The target is an acyl-CoA thioesterase from an unclassified member of the Cyanobacteriota.

Target sequence: MKKIRKGCPAIRVVMFPKDINGAGNIFGGVILSHIDVAGAVAARKICSHRIVTVSAKEVEFKKPVHVGDILTCWAEVTAVGTTSITTKVWVEADRDGKFVPVTEAEVVYVAVDKAGKSIPVASGLRDEKWRKKLGLSDGDKSAKKSGKAKSKSKGKTRRKCKSCGA

Starting minibinder sequence: SSYKVTLKRISPDKFLIKVRALGKSGVYDREKVYPPSDVFESFPGENDFFFSEKLERAVEKLMEEIERLS

Backbone model:
């Protein structure tokens, strides 16, 4: 039996009759919409910027989802690029108490401004784990440390970082 | 039978939807390009991650086309 993913699910919903074809199966597009929202929820937990969906590649639907199923989507951020956030989404159904694995997806979002132009994720990144992983220490921690005393010397390593956006 | 869906923004004004399915006589696919407004619900000021019924309909129309071929 497939295990529920760790942490709080991004989405849990009941599949209602309005979303079925004549055979009683939920359309894959409905599930894709929940996948999109689930990934966006995970991305927004770590980044305050507005985001737009860029891609979800080769999302495979092997088993139908039925009316009355309880669909659960679990999502987490797996990568942060300059302007992009990559998420992994797992989709399971609870059918009469039995867990049915439905699909998995990788969904990519891009941080944008109000005009829809891409902007650096780093300027809106609020998750401590991801900030540390990307070297975005706050001033206290940077000032506090460490073999990086060169952080004040501008003619060296910092020269390269000075031109980088995030 | 199983099927795969690919969603991809290919430019600021173009969004690709591709469906690939295994039919009775082999693998079939269909794809179409949409403006993003035809596949996403846009709410003022916040996030563009809300789906629209148009995305759902677009995927299903492509699946119906595949089913007619298989």
């Amino acid at each position: 039996m497939k295990k529920i993913r760790k942490g709080c699910p991004a989405i849990r919903v009941v599949m209602f009759p309005k979303d079925i074809n004549g055979a009683g199966n939920i359309f894959g597009g409905v599930i894709l919409s929940h996948i999109d929202v689930a990934g966006a929820v995970a991305a927004r937990k770590i980044c305050s910027h507005r985001i737009v969906t860029v891609s979800a590649k080769e999302v495979e639907f092997k088993k139908p989802v039925h009316v009355g199923d309880i669909l659960t989507c679990w999502a987490e951020v797996t990568a942060v690029g300059t302007t992009s956030i990559t998420t992994k989404v797992w989709v399971e159904a609870d059918r009469d108490g039995k867990f049915v694995p439905v699909t998995e997806a990788e969904v990519v979002y891009v941080a944008v401004d109000k005009a829809g132009k891409s902007i650096p994720v780093a300027s809106g990144l609020r998750d401590e784990k991801w900030r540390k992983k990307l070297g975005l220490s706050d001033g206290d921690k940077s000032a506090k440390k460490s073999g990086k005393a060169k952080s004040k010397s501008k003619g060296k390593t910092r020269r390269k970082c000075k031109s980088c956006g995030a | 039978s199983s099927y795969k869906v690919t969603l991809k923004r290919i430019s600021p004004d173009k969004f690709l939807i591709k469906v690939r399915a295994l039919g009775k006589s082999g693998v079939y696919d269909r794809e179409k390009v949409y403006p993003p407004s035809d596949v996403f619900e846009s709410f003022p000021g916040e996030n563009d991650f809300f789906f629209s019924e148009k995305l759902e309909r677009a995927v299903e129309k492509l699946m119906e086309e595949i089913e007619r071929l298989s």

Every structure here is computed, and every verdict on binding comes from a prediction of the interface, with nothing measured.

Does the first trial, with Y to W at position 3, V to T at 5 and T to Y at 6, give the binder better affinity than the starting baseline?

Prediction: No, poorer affinity. These positions lie in the binder's first strand, which pairs with a target strand through backbone hydrogen bonds. W3 keeps the old contacts with target F61, but T5 loses the packing on that ring, and Y6 loses the hydrogen bond from T6 to the backbone of target E58. These losses may loosen the pairing.

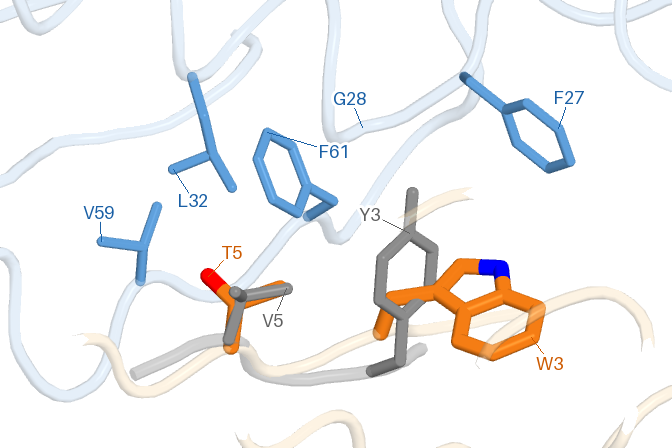
V to T at 5 and Y to W at 3 near target L32 and F61, with old side chains gray, new ones orange and target residues blue. Only one of the repeated predictions is pictured each time, with dashes for its possible hydrogen bonds; only those that persist from model to model count as bonds in the text.

Is the combination of K to Q at position 4, R to N at 9 and F to L at 49 positive, negative or null for affinity?

Prediction: Strongly negative, most likely. The variant has no reliable placement on the target. In the baseline, K4 forms a salt bridge with target E58, R9 bonds to the backbone at target T53 and V54, and F49, in the fifth strand, rests on target V37 and A40. Disturbing these separate anchors together may be too much.

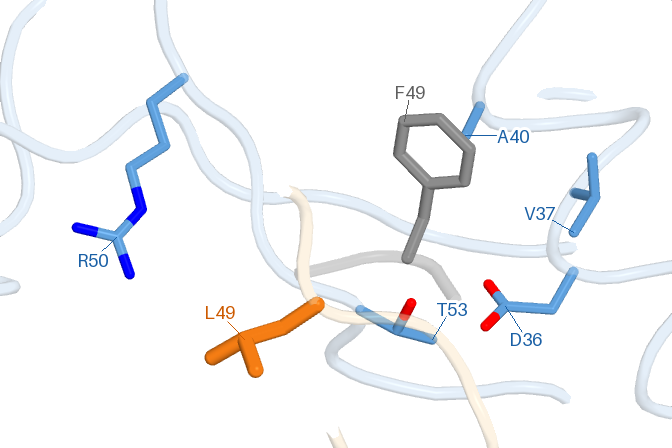
F to L at 49, overlaid on the baseline pose near target V37 and A40.

Would V to A at position 5, E to L at 46 and F to R at 49 make a stronger or a weaker candidate?

Prediction: Neither; it seems equivalent. A5 keeps its backbone bonds but gives up packing on target L32 and F61, and R49 finds no lasting partner. Loop residue L46 settles against target R50, perhaps compensating. Lost packing at position 5 therefore need not be costly.

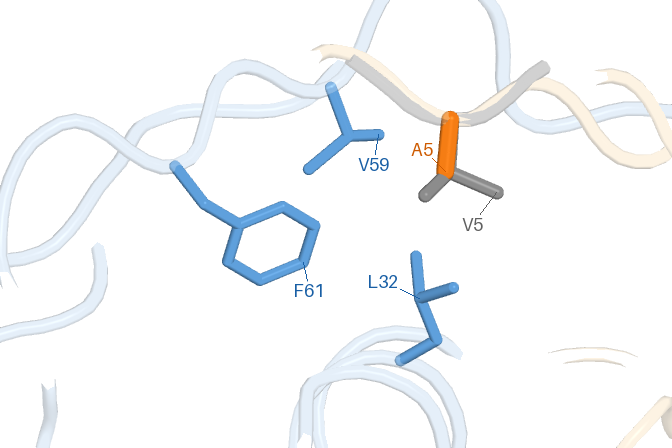
V to A at 5 beside target L32, V59 and F61.

What do Y to F at position 3 and N to G at 47 do to complex formation?

Prediction: It is expected to be unaffected. F3 meets target F61 just as tyrosine does, suggesting the hydroxyl is dispensable. N47, in the fifth strand, only grazes target R50, so glycine gives up little.

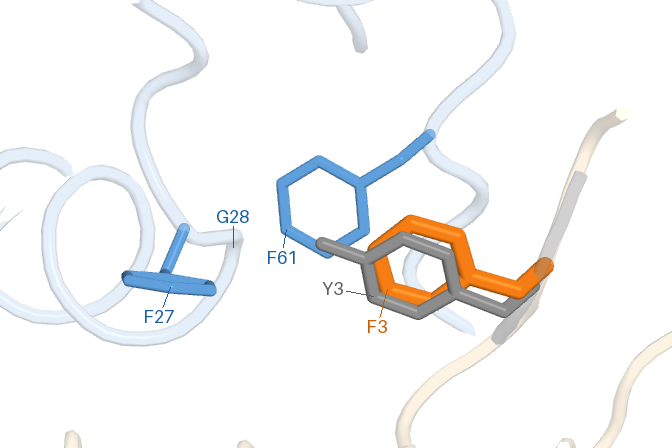
Y to F at 3 near target F27, G28 and F61.

Do K to Q at position 8, N to G at 47 and F to P at 51 improve affinity over the baseline?

Prediction: Yes, better affinity. K8 sits close to target K57, and neutral glutamine removes that pairing of positive charges. In the fifth strand, F51 rests only on target S33, whereas compact P51 fits along the target helix at S33, D36 and V37. Either could help, while G47 made no evident difference in the previous trial. All three replacements enter the baseline.

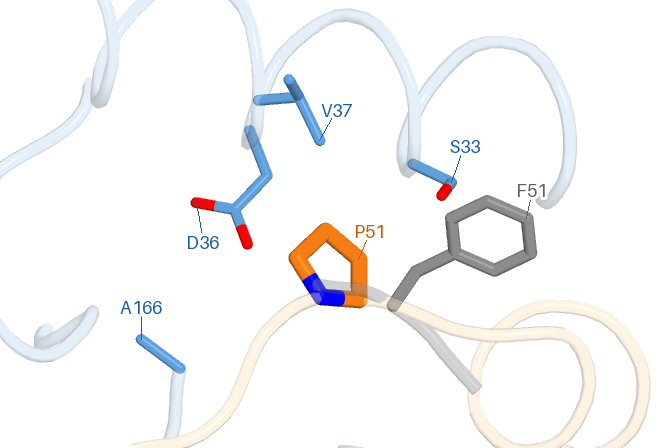
F to P at 51 beside target S33, D36 and V37.

How do V to P at position 5, L to D at 7 and Q to E at 8 rate for affinity?

Prediction: Strongly negative, most likely. No dependable binding pose emerges. In the baseline, V5 bonds to the backbone of target E58 and V59, L7 lies on target L32 and A56, and Q8 makes only glancing contact. Proline lacks the backbone NH used in strand pairing, and aspartate brings charge to a nonpolar patch, so either could undo the interface.

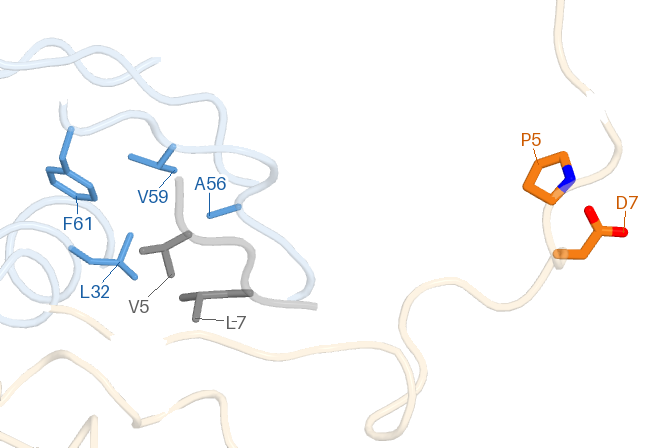
V to P at 5 and L to D at 7, overlaid on the baseline pose near target L32, A56, V59 and F61.

Is a variant with R to W at position 9, E to D at 46 and P to G at 51 a stronger or a weaker candidate?

Prediction: Weaker, it seems. W9 preserves the contacts with target V54, but D46 loses the backbone bond to target R50, and G51 leaves the target helix. The binder shifts, and L7 comes off target A56. Glycine probably offers too little surface to stand in for proline.

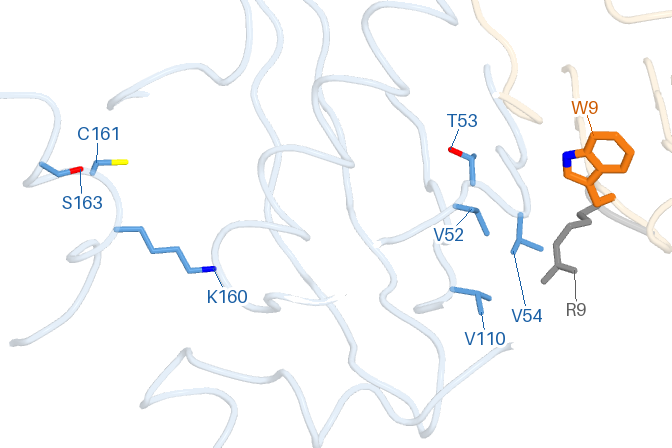
R to W at 9 near target V52, T53 and V54.

How does complex formation respond to L to Y at position 7, P to T at 36 and D to E at 48?

Prediction: It is expected to stay about the same. Y7 retains the leucine's contacts, reaches target T53 and hydrogen bonds to target D36. Binder position 36, in a loop, stays clear of the target, and 48 still only brushes target I51 and V52. A ring evidently fits at 7, though its added contacts bring no net gain here.

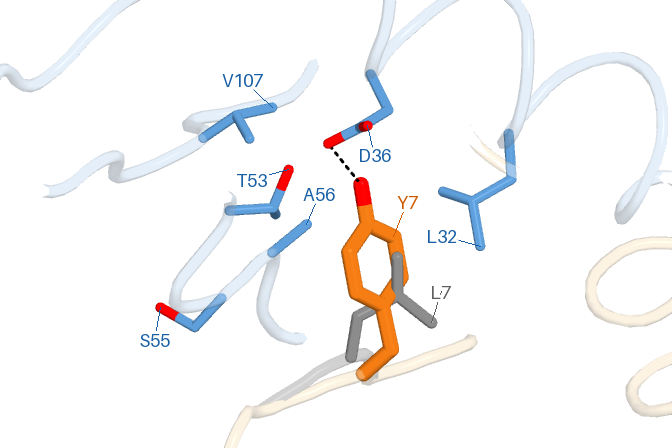
L to Y at 7 among target L32, D36, T53 and A56.

Do F to Q at position 49, E to V at 56 and V to I at 59 give better affinity than the baseline has?

Prediction: No, poorer affinity. Position 49 is out of steady contact both before and after. In the binder's helix, E56 spans target G29, V30 and S33, but V56 reaches only G29, and I59 loses the valine's close fit on G29. The pose moves and V5 slips off target L32, suggesting that the helix helps seat the first strand.

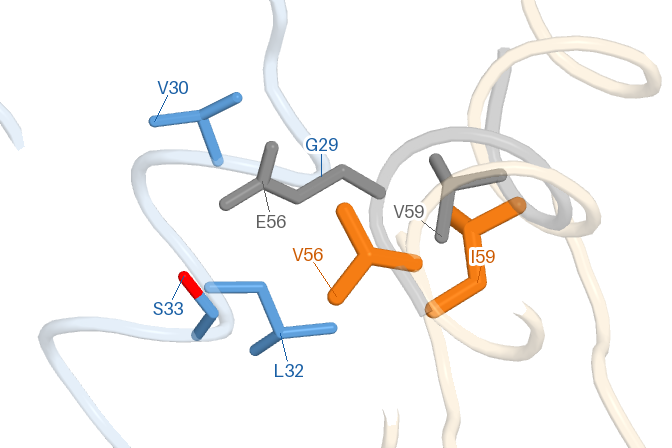
E to V at 56 and V to I at 59 near target G29, V30, L32 and S33.

Are F to W at position 49 and E to Y at 60 positive, negative or null for affinity?

Prediction: Null, most likely. The larger W49 reaches target V52, and Y60, in the binder's helix, lies against target F27 as glutamate does. Neither ring appears to add much.

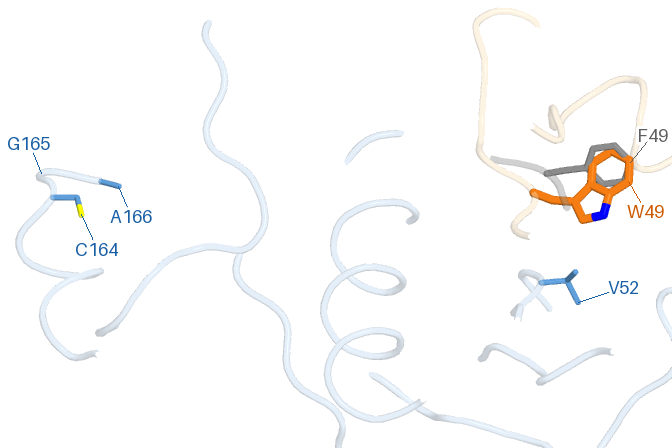
F to W at 49 near target V52.

Would D to F at position 13, F to Y at 49 and E to D at 53 strengthen or weaken the candidate?

Prediction: Neither; it seems equivalent. These loop, strand and helix positions have no persistent target contact with either side chain. Binder G45 loses its backbone bond to target R50 at no apparent cost.

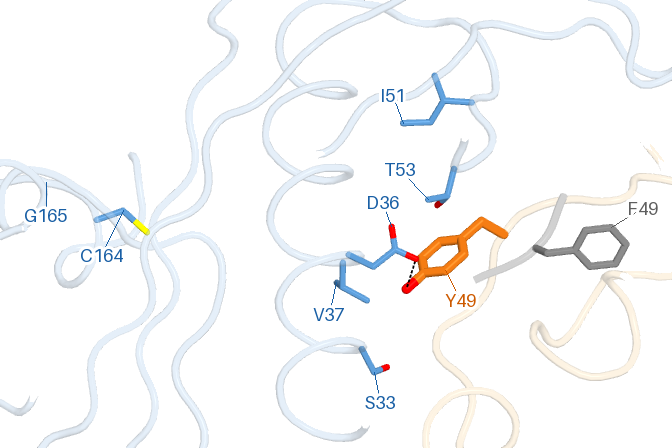
F to Y at 49 with target D36, V37, I51 and T53.

What is the effect on complex formation of E to W at position 46 and G to I at 47?

Prediction: It is expected to be essentially unchanged. W46 trades a backbone bond to target R50 for one to target I51 and covers target A40, V41 and R44. I47 nestles against target A40 and I51, and binder D48 gains a salt bridge with target R50, while binder V59 leaves target G29. The contacts do not explain why so much new packing yields nothing.

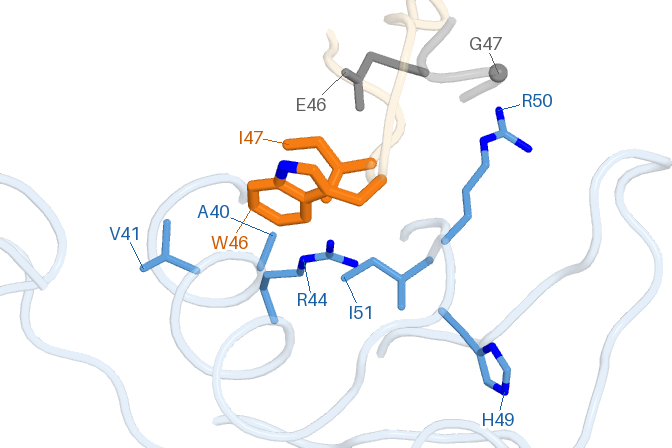
E to W at 46 and G to I at 47 near target A40, V41, R44 and I51, with the old binder overlaid on the new pose.

Is affinity better than the baseline's with G to E at position 45 and F to V at 50?

Prediction: Yes, better affinity. Loop residue G45 has a backbone bond to target R50, whereas E45 lies against R50 and makes its backbone bond to target R44. An acidic residue plausibly suits these arginines, although no salt bridge appears. V50 just skims target V37, but the pose shifts and binder F49 now rests on target V37, A40 and V41, which may be the main benefit. Both replacements join the baseline.

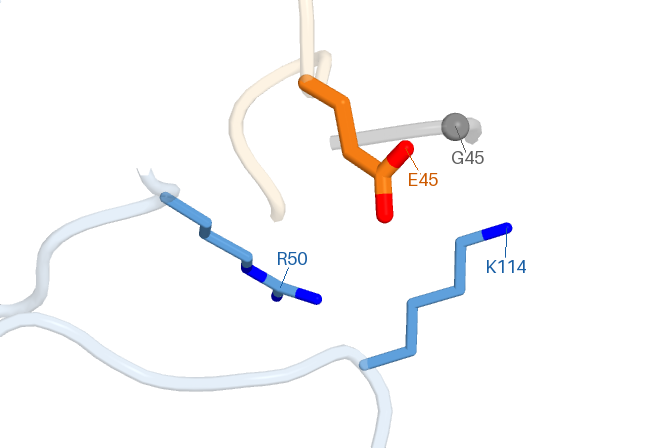
G to E at 45 near target R50, with the old binder overlaid on the new pose.

Should E to Y at position 45, V to Y at 50 and L to H at 55 be rated positive, negative or null for affinity?

Prediction: Strongly negative, most likely. Y45 gives up target R44 and R50, Y50 loses touch with target V37, and binder F49 comes off target V41 and R44. In the binder's helix, L55 sits on target L32 and S33, while the more polar H55 only grazes S33 and D36. Lost packing in both the loop and the helix is a plausible cause.

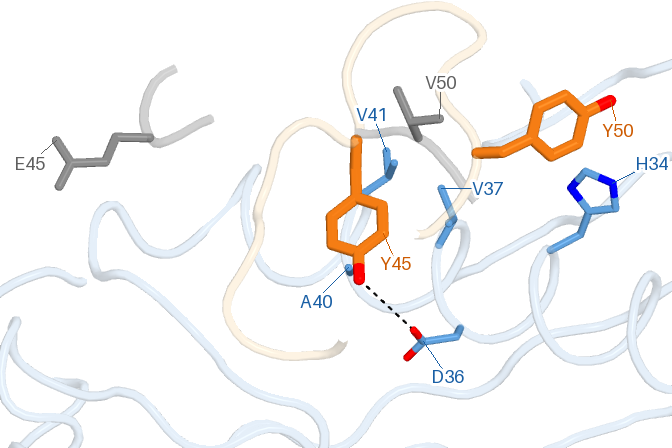
E to Y at 45 and V to Y at 50 near target V37, A40 and V41, with the old binder overlaid on the new pose.

Do P to F at position 51, S to T at 52 and V to L at 59 make a stronger or a weaker candidate?

Prediction: Much weaker, it seems. In this baseline P51 fits against target S33, H34 and V37, but F51 meets only target D36, and binder F49 loses target V37 and V41. T52 and L59 preserve their predecessors' contacts with target S33 and G29, respectively, so suspicion falls on the bulky ring at 51.

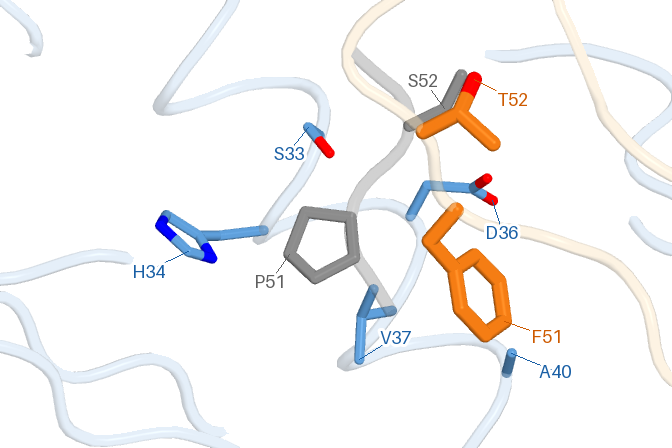
P to F at 51 and S to T at 52 beside target S33, H34, D36 and V37.

What happens to complex formation with S to L at position 2, T to N at 6 and L to K at 55?

Prediction: It is expected to be strongly disfavoured. Near the binder's N terminus, L2 exchanges contact with target K62 for K63 and P64 and bonds to the backbone of target F61. N6 keeps the bond to target E58, and K55 gains a salt bridge with target D36. However, binder V5 loses target L32 and its backbone bond to E58, and binder P51 leaves target S33. The new contacts apparently cannot repay this weakening of the interface's centre.

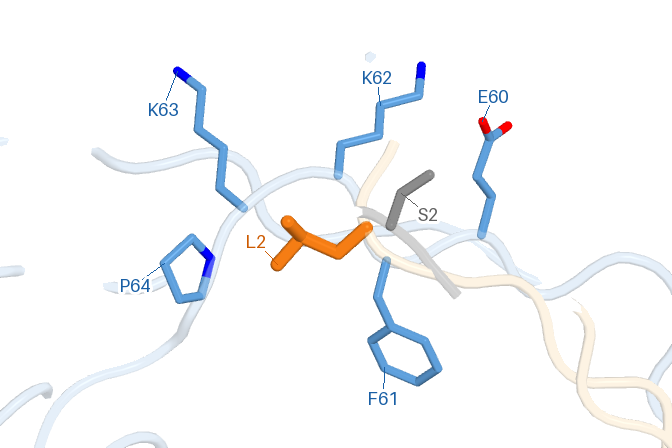
S to L at 2 beside target F61, K62, K63 and P64.

Do T to V at position 6, R to Y at 9 and P to H at 51 raise affinity above the baseline's?

Prediction: No, far poorer affinity. The variant cannot be placed with confidence. Valine lacks the hydroxyl with which T6 bonds to target E58, tyrosine may not reproduce the bond from R9 to target T53, and histidine may crowd the target helix where proline fits. Their separate shares are unknown.

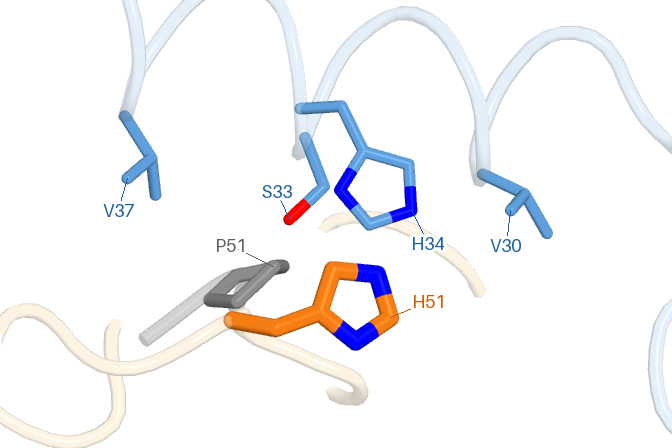
P to H at 51 near target S33, H34 and V37.

Is the combination of Q to K at position 8, S to E at 42 and F to D at 49 positive, negative or null for affinity?

Prediction: Strongly negative, most likely. F49 in this baseline covers target V37, A40, V41 and R44, and D49 holds none of them, probably because a small charged group suits that largely nonpolar surface poorly. K8 makes only light contact, and position 42, in the fourth strand, makes no steady contact either way. The binder shifts, pulling V5 and L7 off target L32.

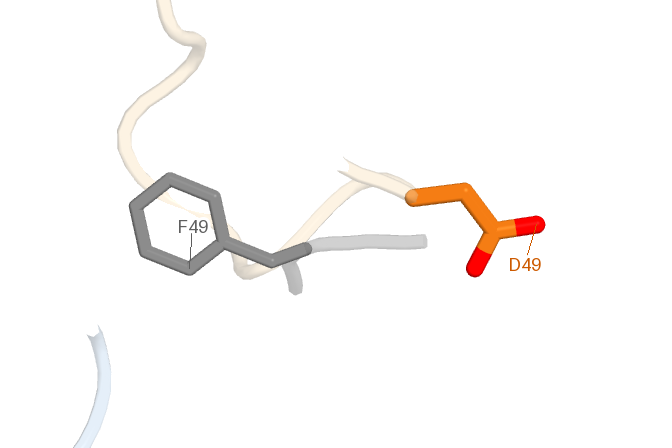
F to D at 49, with the old binder overlaid on the new pose and no target residue near enough to draw.

Would K to R at position 4, E to L at 46 and D to A at 48 give a stronger or a weaker candidate?

Prediction: Stronger, it seems. R4 keeps the salt bridge with target E58. E46 only brushes target R44, whereas L46 bonds to it through the backbone and rests on target V41, and A48 gains packing on target I51. Binder F49 moves from target V37 and A40 to R50 and V52, and both it and G47 form backbone bonds with target I51. Shedding the two charges may let the fifth strand pair more closely with the target. All three replacements are kept.

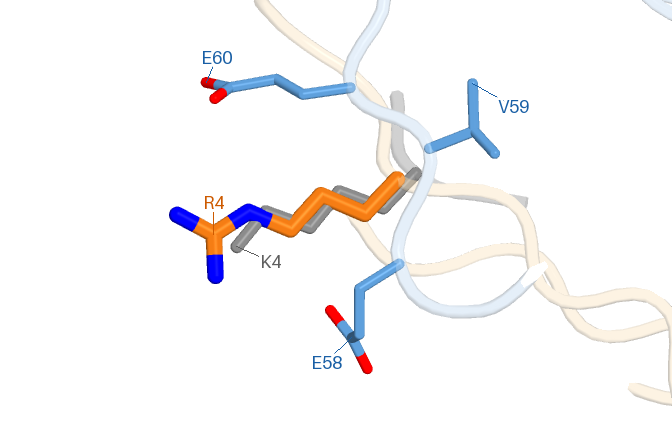
K to R at 4 beside target E58, V59 and E60.

This last variant is the best overall, with a confidently modelled interface and far better predicted binding than the start. It carries R4, Q8, E45, L46, G47, A48, V50 and P51.

Final sequence: SSYRVTLQRISPDKFLIKVRALGKSGVYDREKVYPPSDVFESFPELGAFVPSEKLERAVEKLMEEIERLS

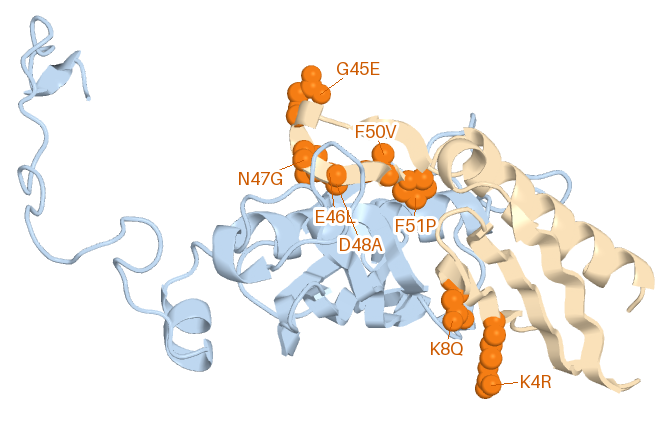
The final complex, with the target pale blue, the binder pale orange and side chains that differ from the start as orange spheres.

The predictions favour a binder whose first strand, from position 3 to 9, pairs with the target from F61 to V54. They favour an aromatic residue at 3, a positive one at 4 facing target E58, valine at 5 and leucine or tyrosine at 7 over target L32, threonine at 6, a neutral residue at 8 beside target K57, and arginine at 9. On the fifth-strand side, they favour glutamate at 45, nonpolar residues at 46 and 48 against target V41 and I51, backbone pairing with I51, phenylalanine at 49, valine at 50 and proline at 51 against the target helix. In the binder's helix, L55, E56 and V59 appear worth keeping.

They argue against proline or buried charge in the first strand, glycine or a large side chain at 51, aspartate at 49 and polar replacements at 55. These preferences are inferred from replacements made in groups, and added contacts alone often bring no predicted gain.